# Designing a minibinder against phenylalanyl-tRNA synthetase subunit beta

The target is phenylalanyl-tRNA synthetase subunit beta from Mycoplasmatota, possibly one domain of it.

Target sequence: MILVHKLSNQFKNCTLLSIDTRVKITQKITIENYLFLFDDQGNVGSINVFDDEDILSASEKRFFSLNEHLSNKVKAKATQANLKINDSKKFVYVEILKREVHPKSEKLFVLTLSDGQKEFQVVTNTLDSTEGKVVLVALPGSITALGAEILEGKMLDVTSSGMLVGYSSLGFAQEGLVFGSLENIGKEFQI

Starting binder, a 64-residue minibinder: MDLYEKSEELLEEYGMSEKEAFQYLKDYMKENGLDLGDLVLFFKRNFPNFDYDFDDVEPKEEEF

Co-folded model of the target and the binder:
């Protein structure tokens, strides 16, 4: 999933594409109206795409995910530049298998999550993330509508490999966590 | 004024640091009632070595 922020027209009608927030940007190259930002191994982290009507018209939202056609266009441009795109999942439905109080804070919870293929751990401050529910998680490499970069890290010495997301983190006016059903597990949420 | 082109002018022609250019554009955008969120996102993604505390200009994720 490739995520897009539309900047205002005062930024050369830039659409900012976020590929992988884990990439340590050290280099940039321009191919036509694409400014690629990438690491020493040619892995793309982000792209500025200037005045691209196809991307600008793809959604009325400021923050959205590219469809398959536009994603393939972006990947083809990266290949032309000898760059690599890791098109990883960003927002995935997961089941809450276990919920424990954080060992260092009674206001935090340690969740064991499953995407149907693997288990992983997230620390949350949310109260309605109870066992047996299906919730949406932002995986490492993601970015939110507000521009928060999601990375694996530690919260009071406990590893957290993502962030539970609400509708507001995805740019919607609705409040609260994004809940799903068992049939959603492992599937992506498109914006 | 195109703010992308202005950022290049400030950095390359006037020799401003990233911090100085950011402050100039922030002040301009505030004076003209423009959304600072776009400036923050632009700098975070285009200048990854820019060591700035965005807490004064960036809303935070309250639930996580």

Every structure and every outcome below is computed; none has been measured in a laboratory.

## Helix 1, helix 3 and the loops beside them

What happens to the starting design when L3, at the start of the binder's helix 1, takes the substitution L3→F?

Prediction: binding is improved, and this design becomes the current lead. Both side chains lie against the target's Q10 and F11, and the backbone-to-backbone hydrogen bond with Q10 stays. A likely reason is that phenylalanine brings a larger, aromatic surface to F11. Elsewhere, the binder's R45 gains contacts with the target's S46 and I143, while M29, L34 and F42 each lose one.

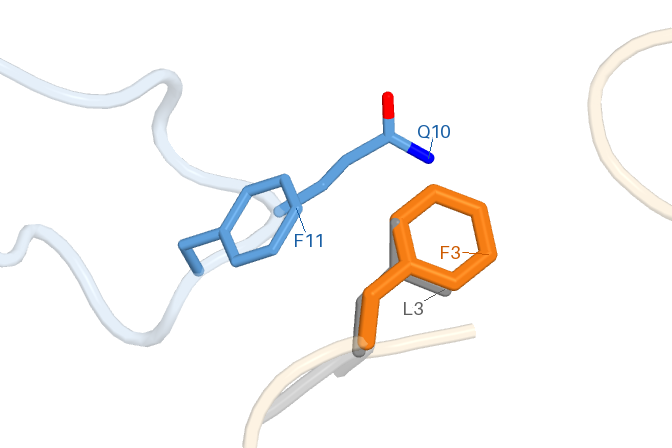
Close-up of L3→F, with the old side chain in gray, the new one in orange and the target's Q10 and F11 in blue. Each close-up shows one of several predicted models, with close polar atoms joined by dashes; the text follows the consensus of the predictions, so the two can differ.

Can the current lead take three substitutions together: M1→L at the first residue, F42→S in helix 3 and E62→R in the C-terminal tail?

Prediction: no, the modelled interaction gets much weaker, and the current lead stays. F42 rests on the target's F11, and S42 still reaches it, but a small polar side chain probably offers that ring much less nonpolar surface. L1 stays as marginal as M1, and residue 62 keeps its backbone hydrogen bond to N125. The binder's D2 and K44 also lose hydrogen bonds to the target's backbone, at K12 and G147. With three changes at once, the loss cannot be pinned on one.

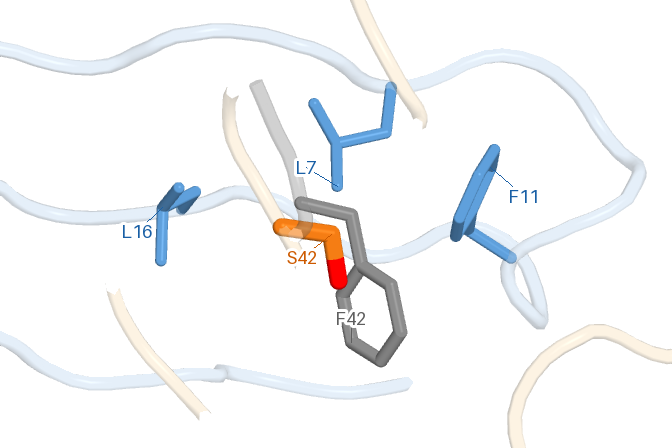
Close-up of F42→S, with the target's L7, F11 and L16.

D2 sits in the loop just before helix 1. How does the current lead respond to D2→Y?

Prediction: binding is reduced, so the lead does not change. The side chain of D2 hydrogen-bonds to the backbone of the target's K12 and also lies against that lysine. Y2 keeps only the second contact. Swapping a negative charge for a neutral ring beside a lysine plausibly costs more than it returns, even though the binder's E5 now forms a salt bridge with K12. Contacts made by K44 and R45 are lost too.

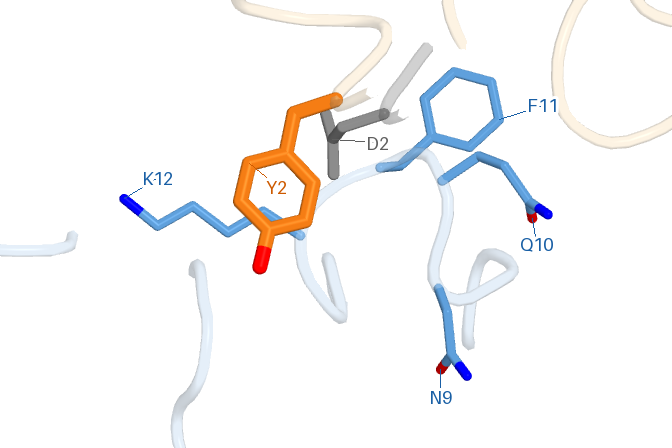
Close-up of D2→Y, with the target's N9, Q10, F11 and K12.

What if P48, in the loop after helix 3, is replaced in the current lead by P48→L?

Prediction: a loss, and the lead is kept. Locally the change looks favorable, since P48 touches the target's I25 and L48 touches both I25 and T26. The binder's R45, however, loses its hydrogen bonds to G45 and S46 and its contact with I143. Losing these polar contacts may outweigh the extra nonpolar one.

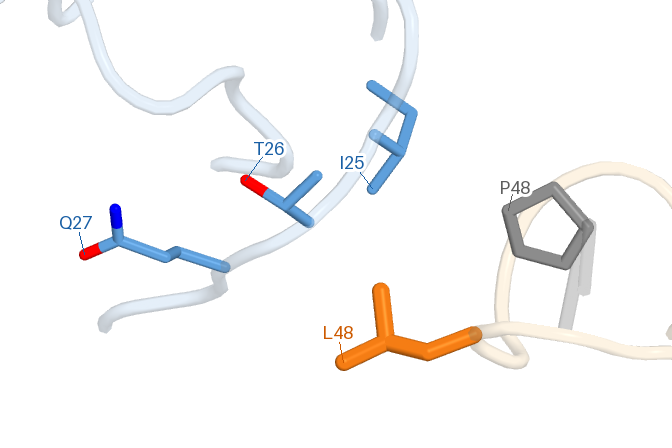
Close-up of P48→L, with the old binder laid onto the new pose and the target's I25, T26 and Q27 shown.

How does the current lead fare with D2→N before helix 1 combined with G37→I and L39→I in helix 3?

Prediction: a large loss, so the design is not carried forward. N2 gives up the hydrogen bond to the backbone of K12 and has only slight contact with the target's Q10 and K12. Asparagine is polar like aspartate but carries no charge, which may matter beside a lysine. Meanwhile I37 gains contact with the target's L146, and I39 still meets F11. The three effects cannot be separated.

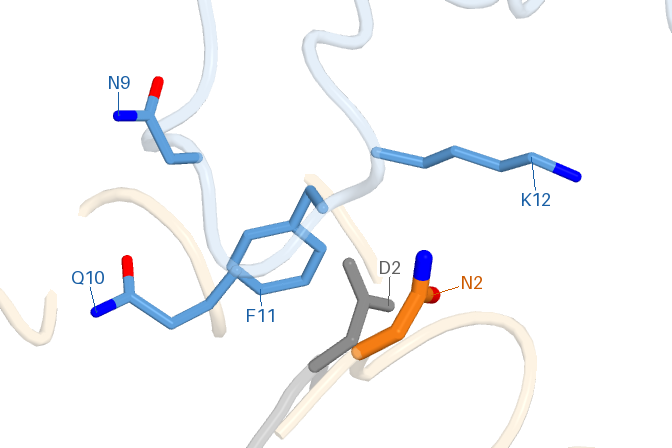
Close-up of D2→N, with the target's N9, Q10, F11 and K12.

And if the current lead receives D2→A, F3→L and E5→Q, all at its N-terminal end?

Prediction: the modelled interaction again gets much weaker, leaving the lead in place. A2 loses the hydrogen bond to K12's backbone and nearly all contact with that residue. L3 keeps the listed contacts with Q10 and F11, and Q5 stays near K12 much as E5 does. Two negative charges disappear near a positive lysine, a plausible cost, though F3→L may contribute as well. The binder's Y4 also loses its contacts with F11 and K12.

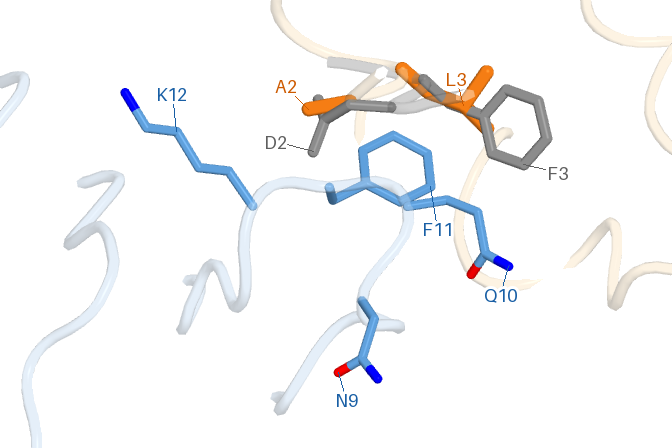
Close-up of F3→L and D2→A, with the target's N9, Q10, F11 and K12.

## The C-terminal tail

F64 is the binder's last residue. What follows when F64→T joins N46→T in helix 3 and E58→D in the loop before the tail?

Prediction: binding is essentially unchanged, and the current lead remains. That is surprising from the contacts. F64 lies among the target's L108, T124, N125, M155 and M163, with backbone hydrogen bonds to T124 and N125, whereas T64 makes only light contact there. T46 keeps the hydrogen bond to the target's N48, and D58 loses a slight touch. New contacts from L41 and F42 to L7 may compensate, but the contacts do not settle it.

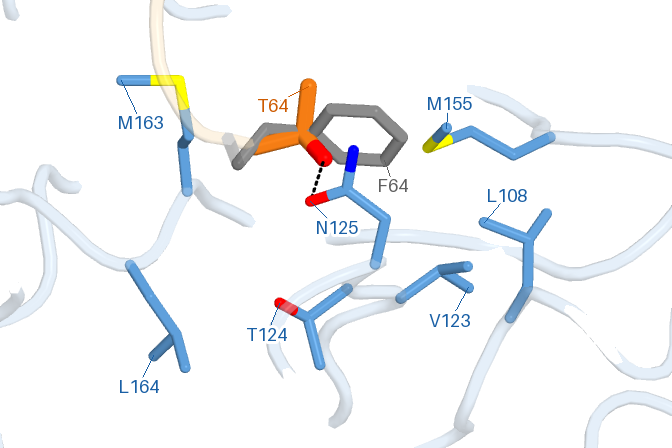
Close-up of F64→T, with the target's L108, V123, T124, N125, M155, M163 and L164.

How does the current lead cope with F3→L, P48→V and F64→L together?

Prediction: poorly, with a large predicted loss, so it is set aside. L64 keeps contact with T124, N125 and M155 but leaves L108 and M163. V48 still touches I25, and L3 keeps its listed contacts. One reasonable inference is that F3→L gives back the benefit of the larger aromatic at that position; the shares of the other two are unknown.

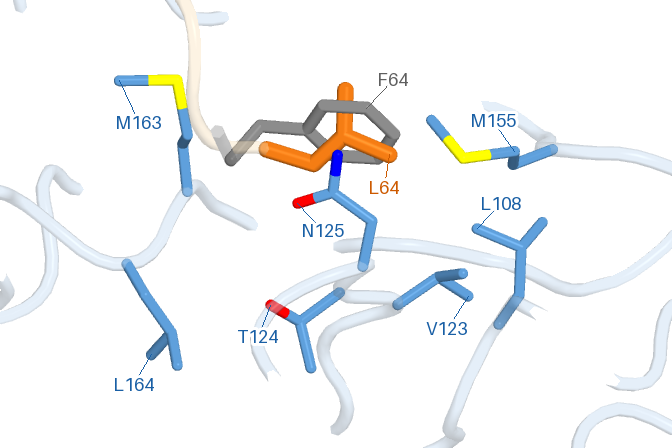
Close-up of F64→L, with the target's L108, V123, T124, N125, M155, M163 and L164.

## Beside Q10 and K12

L34 lies in the loop before helix 3. Does L34→I matter to the current lead?

Prediction: hardly, as binding is unchanged and the lead stays. L34 has only a slight contact with the target's Q10, and I34 has none that lasts. The two side chains are similar in size and equally nonpolar, which fits the small effect. R45 loses contacts with S46 and I143, while F42 gains one with L7.

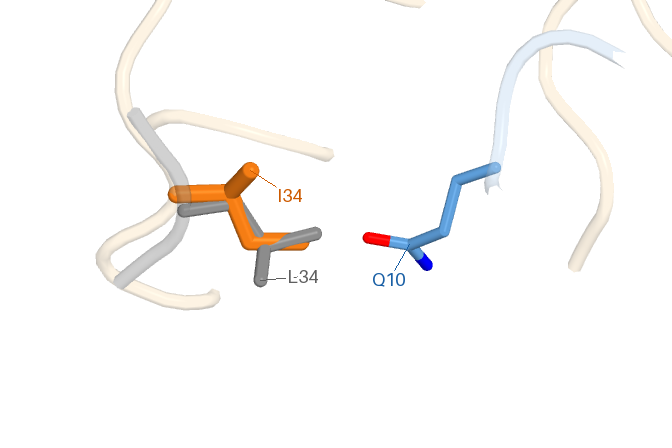
Close-up of L34→I, with the target's Q10.

What does reversing a charge do, through E5→R in helix 1 of the current lead?

Prediction: the modelled interaction gets weaker, and the lead is retained. E5 sits close to the target's K12, so R5 places one positive charge near another, and repulsion is the likely reason. The neighboring D2 also loses its hydrogen bond to K12's backbone.

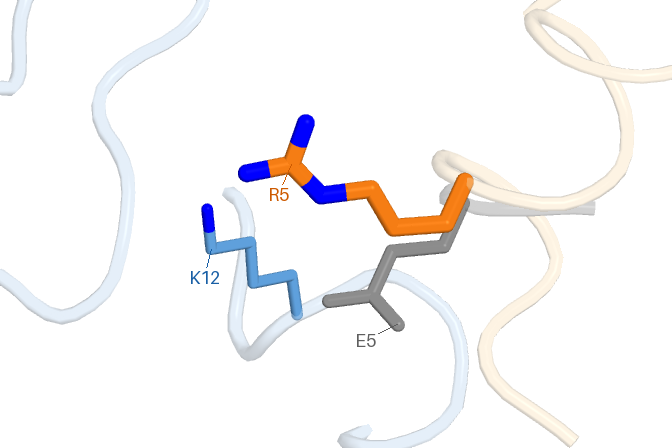
Close-up of E5→R, with the target's K12.

## The last residue and its surroundings

What if the current lead takes F64→Y at its end, along with Y4→M in helix 1 and N46→T in helix 3?

Prediction: binding is reduced, and nothing is carried forward. Y64 moves away from its former neighbors to T126, L164, G166 and L177, and its backbone hydrogen bonds disappear. M4 keeps contact with F11, K12 and F50, and T46 keeps its hydrogen bond to N48. D2 loses both of its contacts with K12. The shifted tail may be part of the cost, but the substitutions are not isolated.

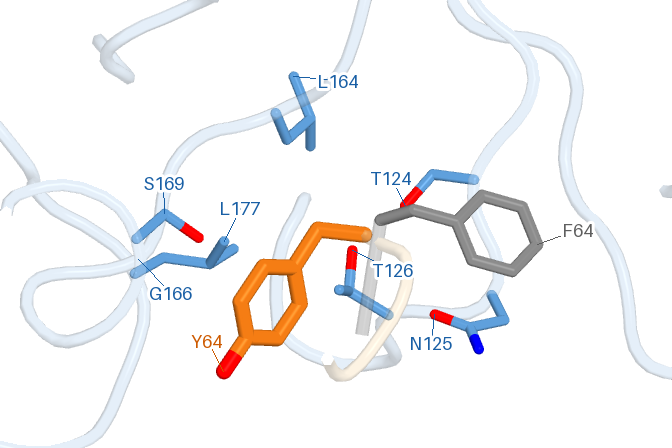
Close-up of F64→Y, with the target's T124, N125, T126, L164, G166, S169 and L177.

The same F64→Y can also be paired with M29→A in helix 2 and F50→A in the loop after helix 3. What does the current lead make of that set?

Prediction: a gain, and this design becomes the new current lead. Here Y64 stays against L108, N125, M155 and M163, with backbone hydrogen bonds to N125 and L164. Its ring can thus still supply nonpolar contact. Neither M29 nor F50 has a steady contact with the target, and nor do their alanines, so the contacts do not show which substitution helps.

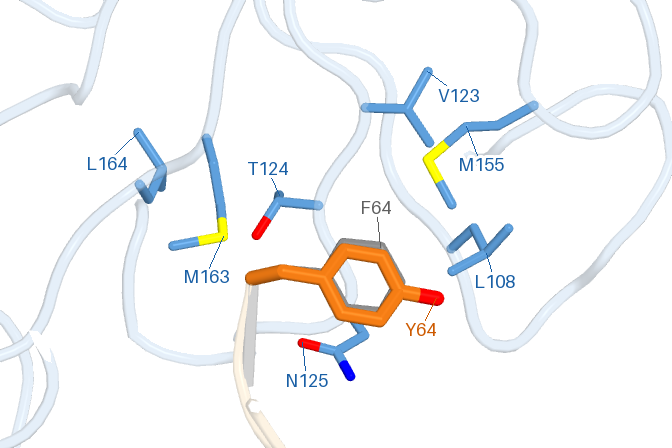
Close-up of F64→Y, with the target's L108, V123, T124, N125, M155, M163 and L164.

How does this lead respond to Y14→E in helix 1 with E62→K and E63→L in the tail?

Prediction: no real change, so the lead stands. Residue 14 touches no target residue before or after. K62 loses the backbone hydrogen bond to N125, while L63 gains one and settles against M163. Y64 in turn shifts from M163 toward T126 and L164. The tail seems to trade contacts rather than add them.

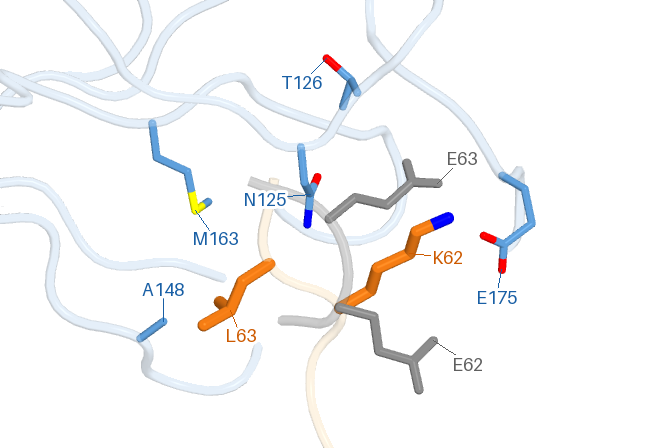
Close-up of E63→L and E62→K, with the target's N125, T126, A148, M163 and E175.

What comes of Y4→L in helix 1, L39→E in helix 3 and Y64→F at the tail, made together in the current lead?

Prediction: a large loss, and the lead is unchanged. F64 recovers contact with T124, and L4 still meets the target's F50, so neither site shows an obvious fault. E39 remains against F11, where a charged side chain is probably a poor partner for a nonpolar ring. That is the likeliest reason, not an isolated one.

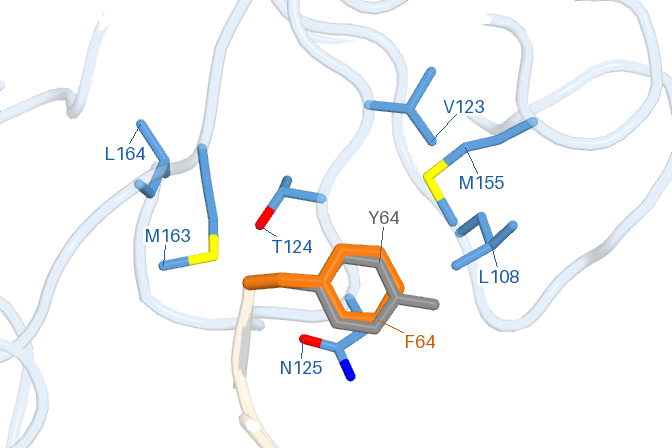
Close-up of Y64→F, with the target's L108, V123, T124, N125, M155, M163 and L164.

## Helix 3 against F11

Is a smaller nonpolar residue enough at position 39, as in L39→V?

Prediction: no, binding is reduced and the current lead is kept. L39 rests firmly on the target's F11, while the shorter V39 makes only slight contact, so lost nonpolar surface is a plausible cause. D2, R45 and N46 each lose a contact as well.

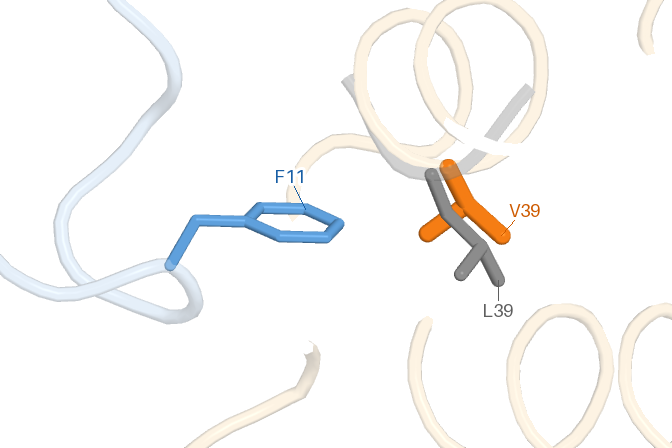
Close-up of L39→V, with the target's F11.

The overall best is therefore the design with F3, A29, A50 and Y64, whose modelled interaction is far stronger than that of the start.

Final binder: MDFYEKSEELLEEYGMSEKEAFQYLKDYAKENGLDLGDLVLFFKRNFPNADYDFDDVEPKEEEY

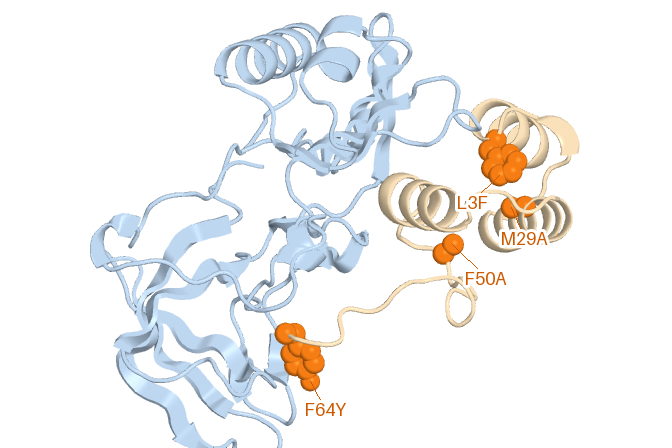
The whole final complex, with the target in pale blue, the binder in pale orange and the side chains that differ from the start as orange spheres.

## What this target wants from a binder

The predictions favor nonpolar side chains around the target's F11. Phenylalanine at position 3 gains over leucine when tested alone, and leucine at 39 beats valine. Isoleucine or glutamate at 39, and serine at 42, appear only in losing combinations, so their own effects are less certain.

Near the target's K12, they favor negative charge. D2 loses to tyrosine alone, and asparagine and alanine fare badly in combinations. At position 5, glutamate is preferred to arginine, and a positive charge is best avoided.

At position 48, proline is favored over leucine, and valine also sits in a losing set. Position 34 accepts leucine or isoleucine.

The tail is harder to read. An aromatic residue at 64 can fill the site around L108, M155 and M163, but tyrosine occurs in both a gain and a loss, threonine in an unchanged design and leucine in a large loss, always with other substitutions.

Some contacts in the final model are never tested by substitution: D38 with the target's R62, R45 with E149, and E61 with T144 and S169. Keeping these charged residues is a sensible default, not a demonstrated need.